Edits to a minibinder against adenosyl cobinamide kinase

The target was adenosyl cobinamide kinase/adenosyl cobinamide phosphate guanylyltransferase from Eubacterium.

Target sequence: MLKLFIGGNSQGHNDLAIKAYNGIIADGKEDSIESIENADVIVNYHEFVRKIMENGKDPLEFSQNINAKAVACDEVGCGVVPMDKKQILYREAVGRSCCILAERAERVTRVICGIGVIIK

Starting binder sequence: SEEARAEVEALVQRGLDFIARNIEKGVIPEAEREERLRQLRGALEAALAVARQRGDEEVAEALDDFLRSN

Predicted starting complex, target first:
């Protein structure tokens, strides 16, 4: 029973995920992979993807197997400047990971300016 | 309907308050105010699409009216 919250930078989706389930919260940016795997709520999931890739592991596999009840993930976008190959792979990994989560989720909410719009 | 219009106005005000509060706190730069207002309009457009998909004609009409007037 997964609820996924997606949004651009600073749209309030992390806060909404935290409010969606009362449990252990992990931050994809600050916490260890093990702590994140054991959490009920994961914020900054895009940073968890980065952390997994930096460890030489497959973020898609982790996205298939996490047991969190609420997840918040940034919509990682491309700027107008060229990106190197590592950044392109990261962006693709985040996108594909979010697709896996969205397929698993009972609900997907896009958050814009603190407003949640349920898209699934 | 009057209830649907009130719901739309409340939604808009919540988005405006979010932008203002986060600019005040320094989370969002003042220079991004106009971009964030444009994003709020996009959120209302997304809400309209969802309302139409679900068959909520009153909310869809209220959102459509608001977007056309603003």
């Amino acid at each position: 029973m997964l609820k996924l919250f997606i949004g651009g930078n600073s749209q309030g989706h992390n806060d909404l995920a935290i409010k969606a389930y009362n449990g252990i919260i992990a931050d994809g940016k600050e916490d260890s992979i093990e702590s994140i795997e054991n959490a009920d709520v994961i914020v900054n999931y895009h940073e968890f993807v980065r952390k997994i890739m930096e460890n030489g592991k497959d973020p898609l596999e982790f996205s298939q197997n996490i047991n969190a009840k609420a997840v918040a993930c940034d919509e990682v976008g491309c700027g107008v400047v060229p990106m190197d190959k590592k950044q392109i792979l990261y962006r693709e990994a985040v996108g594909r990971s979010c697709c896996i989560l969205a397929e698993r989720a009972e609900r997907v909410t896009r958050v814009i300016c603190g407003i949640g719009v349920i898209i699934k | 309907s009057e209830e649907a219009r009130a719901e739309v106005e409340a939604l808009v005000q919540r988005g405006l308050d979010f932008i203002a509060r986060n600019i005040e706190k320094g989370v969002i730069p003042e220079a991004e105010r106009e971009e964030r207002l444009r994003q709020l309009r996009g959120a209302l457009e997304a809400a309209l699409a969802v309302a139409r998909q679900r068959g909520d004609e009153e909310v869809a009409e209220a959102l459509d009216d608001f977007l056309r007037s603003n």

All structures and effects on binding described here were computed, not measured.

The first mutant, L11M+I19L, was expected to make little difference relative to the starting design, which remained the baseline. Both edits lay in helix 1 of the binder. M11 rested against target I115 as L11 had, while L19 only grazed target C113, against which I19 had packed. Binder L40 also picked up a contact with target I115. Both replacements were hydrophobic and close to the originals in size, which probably explained why they were tolerated.

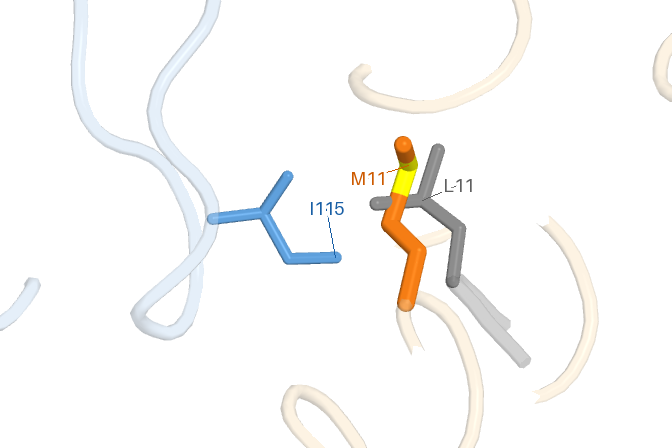
Binder edit L11M beside target I115, with the old side chain in gray, the new one in orange and the target in blue. The close-ups each come from a single predicted structure, whose polar contacts are dashed; the text goes by what most predictions agree on, which may be fewer bonds.

E34A, in helix 2, was expected to be neutral as well, and it was not kept. Neither the glutamate nor the alanine made lasting contact with the target, so removing the charge apparently cost the interface nothing.

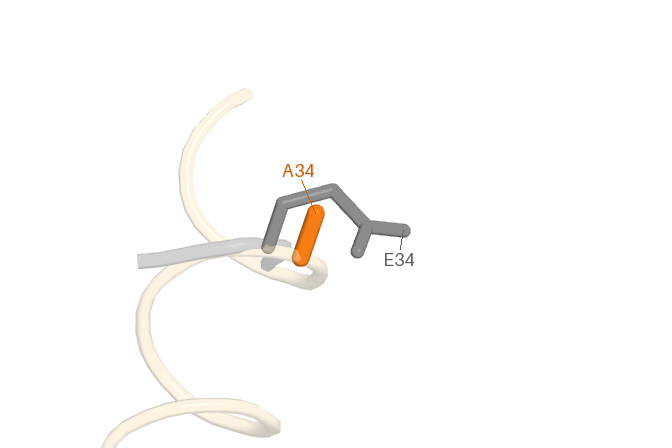
Binder edit E34A, with no target residue near enough to be drawn.

F18K+L40I was expected to hurt badly. In the baseline, binder F18 in helix 1 lay across two target loops, touching Q11 and G12 in one and C113 and G114 in the other, while binder L40 in helix 2 also met target C113. The mutant could not be placed reliably on the target, so its contacts were unknown. Glycines leave the backbone exposed for a flat ring to lie on, and a flexible, charged lysine was probably a poor substitute there. The branched isoleucine may have added to the loss.

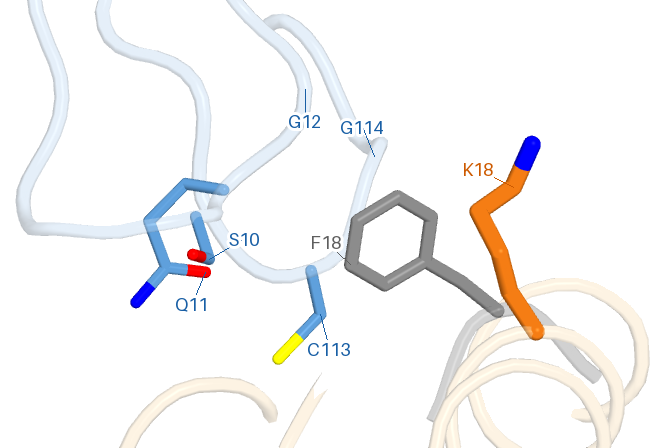
Binder edit F18K, laid onto the baseline pose, with target S10, Q11, G12, C113 and G114.

F18Y+I19L was expected to hurt. The original pair had covered the target loops around C113, and the new pair gave no dependable binding pose. Since I19L had been tolerated alongside L11M, suspicion fell on the tyrosine, whose hydroxyl may have lacked room or a hydrogen-bond partner. This mutant did not separate the two edits, however.

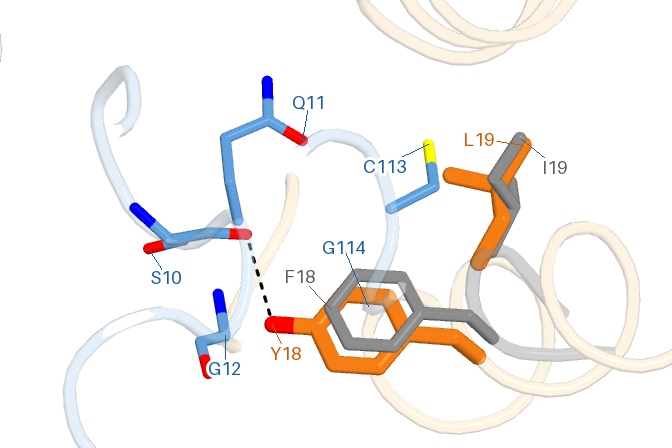
Binder edits F18Y+I19L near target S10, Q11, G12, C113 and G114.

At the same two positions, F18Q+I19E was expected to hurt severely. The binder's position on the target became uncertain. Both original side chains had made nonpolar contact with target C113, and an amide and a carboxylate, which are costly to remove from water, presumably suited that patch poorly.

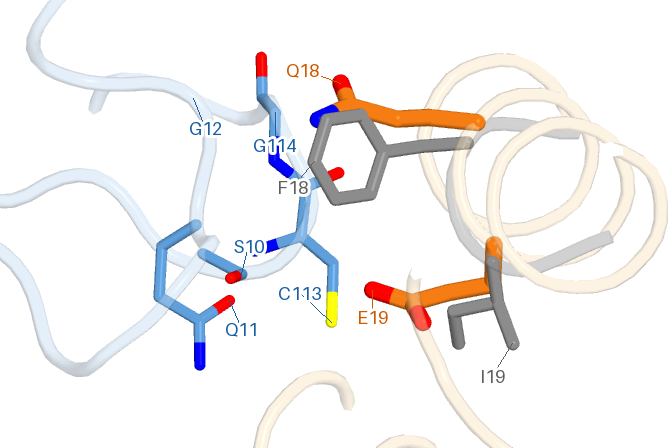
Binder edits F18Q+I19E, superimposed on the baseline pose, with target S10, Q11, G12, C113 and G114.

The single edit Q39N in helix 2 was expected to hurt. Binder Q39 had formed a hydrogen bond with target Q11, and no trustworthy pose emerged with N39. Asparagine offers the same amide on a side chain one methylene shorter, which suggested that reach mattered here as well as polarity.

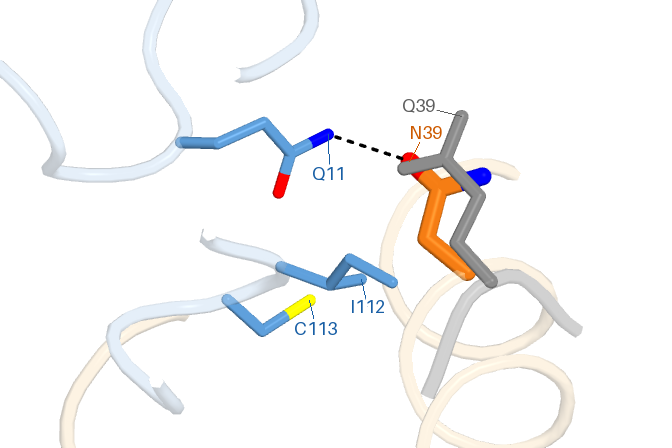
Binder edit Q39N with target Q11, I112 and C113.

F18Y+I28K was expected to hurt greatly. Binder I28 sat in a loop and had only brushed target S10, next to the target residues covered by binder F18. The mutant's contacts could not be established. It fared worse than F18Y+I19L, hinting that a charge at position 28, or the loss of the isoleucine's packing within the binder, carried a cost. The faint contact with the target did not explain it.

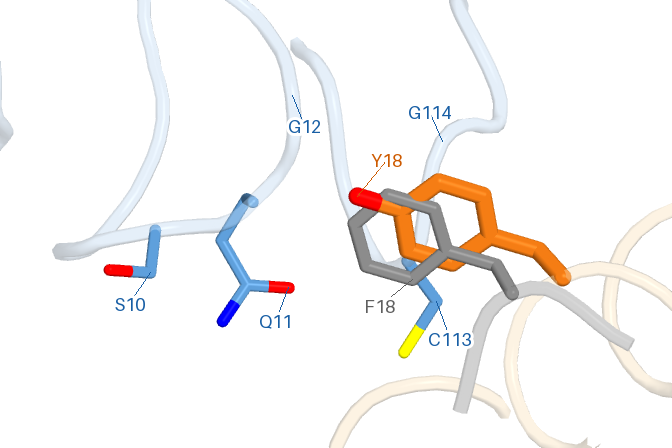
Binder edit F18Y, from F18Y+I28K, with target S10, Q11, G12, C113 and G114.

F18Y+L40K was also expected to hurt a great deal. Binder F18 and L40 had converged on target C113 from different helices, and with both replaced the predicted complex was unreliable. A lysine at position 40 may have put a charge into that nonpolar cluster, although its share could not be separated from the tyrosine's.

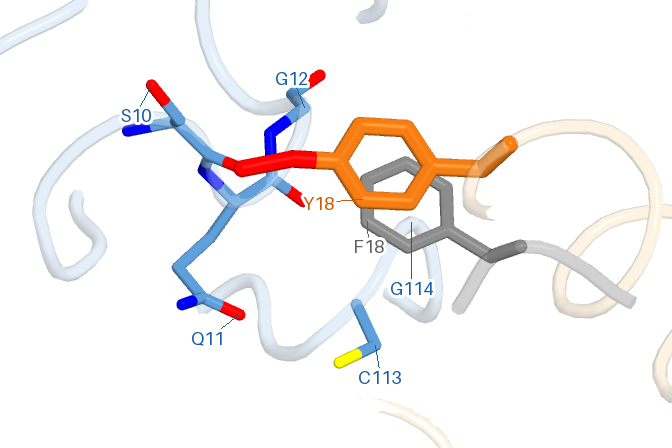
Binder edit F18Y, from F18Y+L40K, with target S10, Q11, G12, C113 and G114.

On its own, F18W was expected to hurt. Where phenylalanine had spanned the two target loops, tryptophan gave no well-defined arrangement. An aromatic ring was evidently not sufficient. The larger indole, with its polar NH, may have fitted poorly, and together with the tyrosine mutants this pointed to a site matched to a plain phenyl ring.

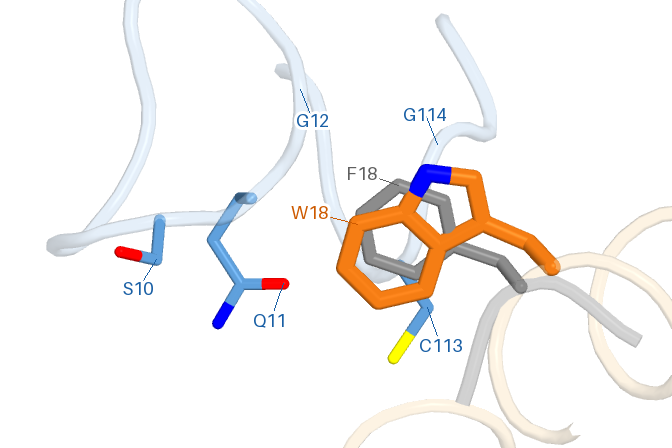
Binder edit F18W against target S10, Q11, G12, C113 and G114.

L11R+Q39D was expected to hurt substantially. It altered both the hydrophobic contact of binder L11 with target I115 and the hydrogen bond of binder Q39 with target Q11, and left the pose in doubt. Arginine was a likely mismatch for an isoleucine surface, while aspartate was as short as the earlier asparagine and charged besides. Either edit or both could have been responsible.

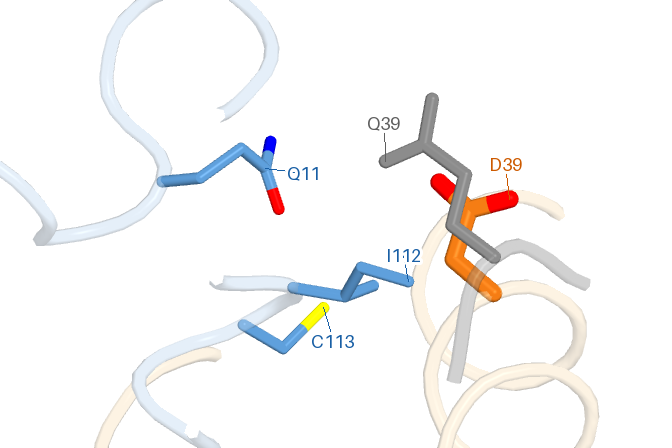
Binder edit Q39D with target Q11, I112 and C113.

L11Y was expected to hurt. The leucine had leaned on I115 in a target strand, and the tyrosine mutant could not be positioned with any certainty. With methionine tolerated in one pair of edits and arginine part of a damaging pair, binder position 11 appeared to prefer a medium-sized, nonpolar side chain to a rigid ring with a polar tip.

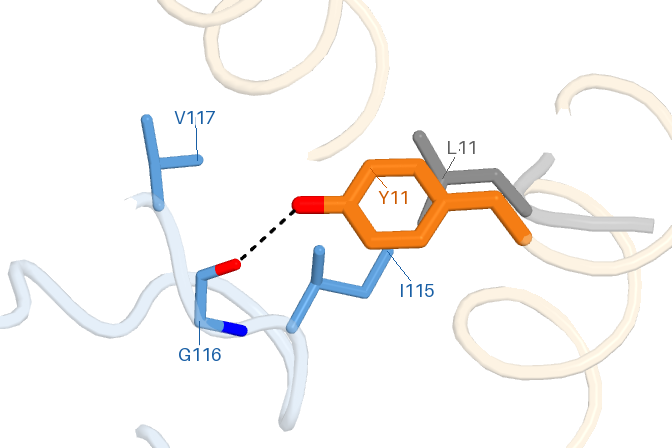
Binder edit L11Y beside target I115, G116 and V117.

In helix 2, R36L was expected to hurt. Binder R36 had made hydrogen bonds to the backbone of target N9 and S10, and the mutant had no credible pose. A leucine side chain cannot donate hydrogen bonds, so the binder had probably lost an anchor on that loop.

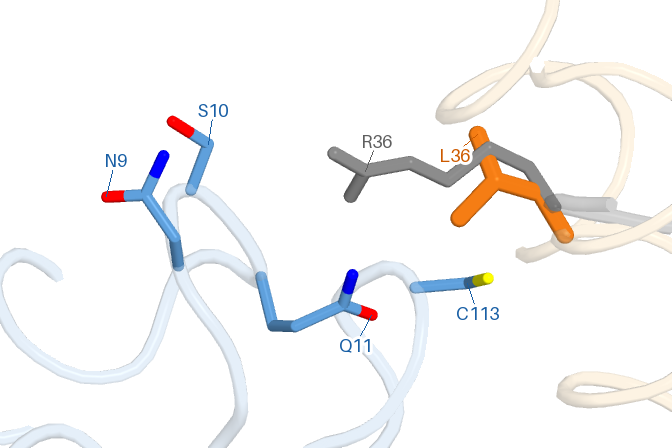
Binder edit R36L with target N9, S10, Q11 and C113.

Together, F18N+R36V were expected to hurt heavily. The edits removed the ring that had covered target Q11, G12, C113 and G114 and the guanidinium that had held target N9 and S10. No new contacts could be assigned. The loss exceeded that for R36L alone, consistent with the binder giving up two neighboring holds at once.

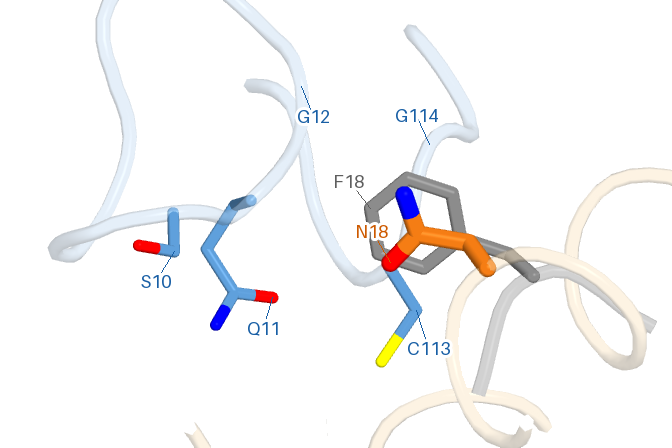
Binder edit F18N near target S10, Q11, G12, C113 and G114.

G15I+I28Q was expected to hurt badly. Binder G15 in helix 1 had made only glancing contact with target C113 and I115, as had binder I28 with target S10, and the mutant's placement was unresolved. A glycine can matter by leaving space, and isoleucine may have kept the helix from approaching the target. Yet both mutants with a polar residue at position 28 had now fared very poorly, so G15I could not take the blame alone.

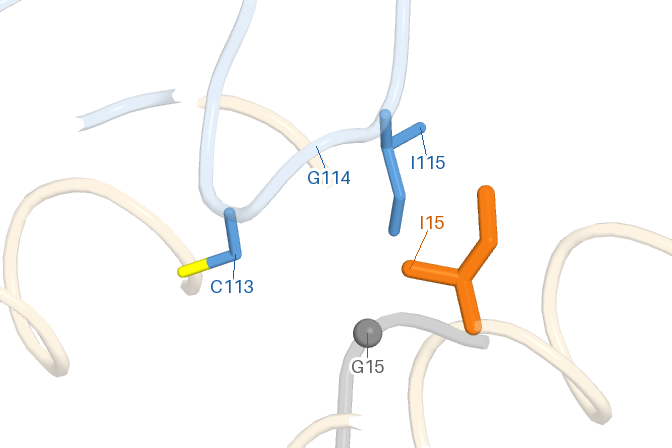
Binder edit G15I, laid onto the baseline pose, with target C113, G114 and I115.

R36K was expected to hurt. Lysine retained the positive charge but did not preserve a reliable pose. Since leucine had also been unfavorable, the backbone of target N9 and S10 probably called for arginine's longer reach and its planar array of hydrogen-bond donors, which charge alone could not replace.

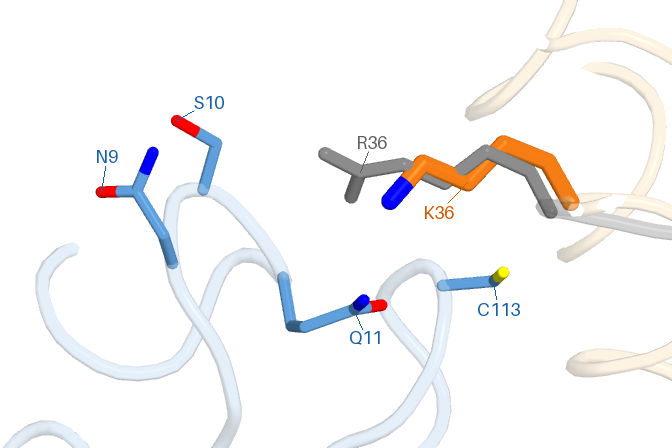
Binder edit R36K with target N9, S10, Q11 and C113.

R14Q+I19L was expected to help, and it replaced the starting design as the baseline. In helix 1, binder R14 had scarcely reached target C113, whereas Q14 formed a hydrogen bond to the backbone of target G114. Binder L19 lost the contact that I19 had made with target C113 and found no steady replacement. The new bond, from a neutral amide to exposed glycine backbone, was a plausible source of the gain, though R14Q was not tested alone.

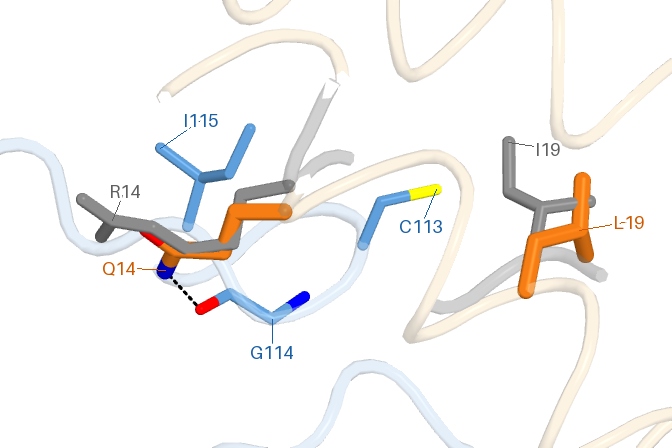
Binder edits R14Q+I19L with target C113, G114 and I115.

Added to that baseline, A46M was expected to help greatly and was carried forward. The alanine in helix 2 had just skimmed target V117, while methionine lay against R110, I112 and V117 on the target's strands. Elsewhere, binder L40 gained contact with target I115, and binder R54 formed a hydrogen bond to the backbone of target I118. The long, flexible, nonpolar side chain probably filled space that alanine had left empty and helped seat the helix along the strands.

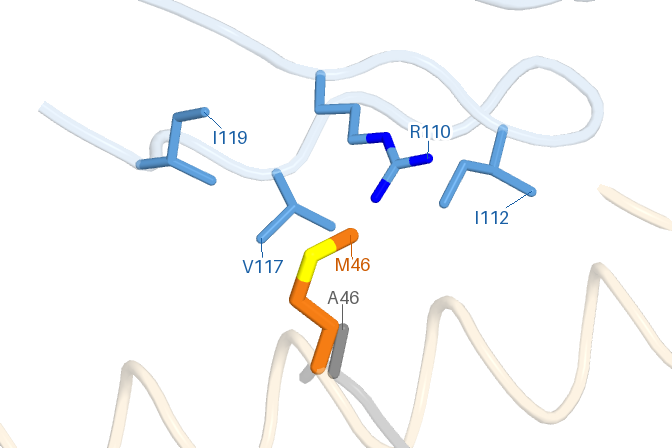
Binder edit A46M among target R110, I112, V117 and I119.

A47L+V50Q, made on the baseline containing M46, was expected to help, and both edits were kept. In helix 2, binder A47 had been in marginal contact with target V117, and binder V50 with target V117 and I118. Now L47 packed against target V117 and Q50 hydrogen-bonded to the backbone of target I118. In exchange, binder M46 lost target R110 and I112, and binder R54 lost its bond to target I118. Leucine's added nonpolar surface and glutamine's takeover of the backbone bond seemed to outweigh those losses, but neither edit could be credited separately.

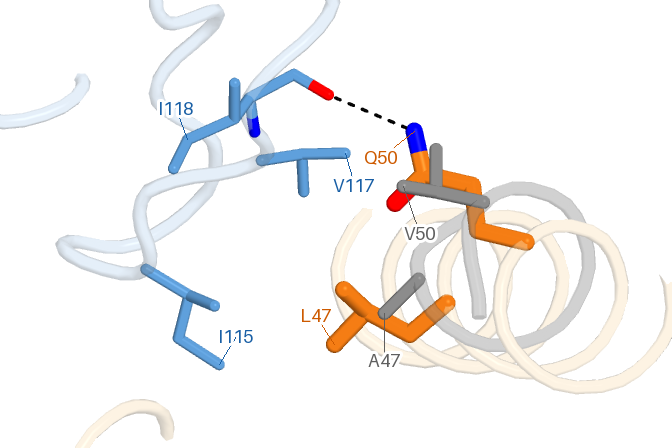
Binder edits A47L+V50Q with target I115, V117 and I118.

The best design overall was the starting sequence with R14Q+I19L+A46M+A47L+V50Q. It was predicted to bind far better than the start, and its interface was modelled with confidence.

Final binder sequence: SEEARAEVEALVQQGLDFLARNIEKGVIPEAEREERLRQLRGALEMLLAQARQRGDEEVAEALDDFLRSN

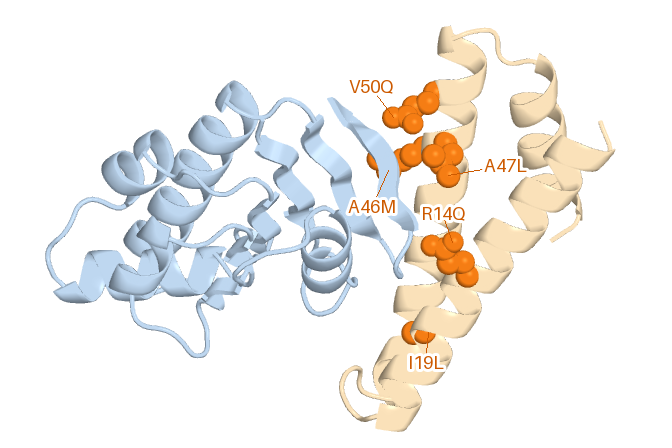
The whole final complex, with the target in pale blue, the binder in pale orange and the side chains that differ from the start as orange spheres.

At the target's loops, the predictions favored a binder with phenylalanine at position 18 over target Q11, G12, C113 and G114, surrounded by polar side chains long enough to reach their partners. These were arginine at 36 for the backbone of target N9 and S10, glutamine at 39 for target Q11, and glutamine at 14 for the backbone of target G114. Toward the strands, they favored nonpolar residues: leucine or methionine at 11 on target I115, leucine at 40 on target C113 and I115, and methionine at 46 and leucine at 47 on target V117. Binder A43, never varied, lay on target I112, and glutamine at 50 held the backbone of target I118.

The predictions argued against tryptophan at binder position 18, tyrosine at 11, and shorter side chains at 36 and 39, even with the charge or amide preserved. Less certainly, because the edits came in pairs, they disfavored polar or charged residues at 18 and 28, charges at 11, 19 and 40, and bulk at 15. The predicted gains came from leaving F18, R36 and Q39 of the binder in place while giving lightly engaged positions either more nonpolar surface near target V117 or an amide able to reach the target's backbone.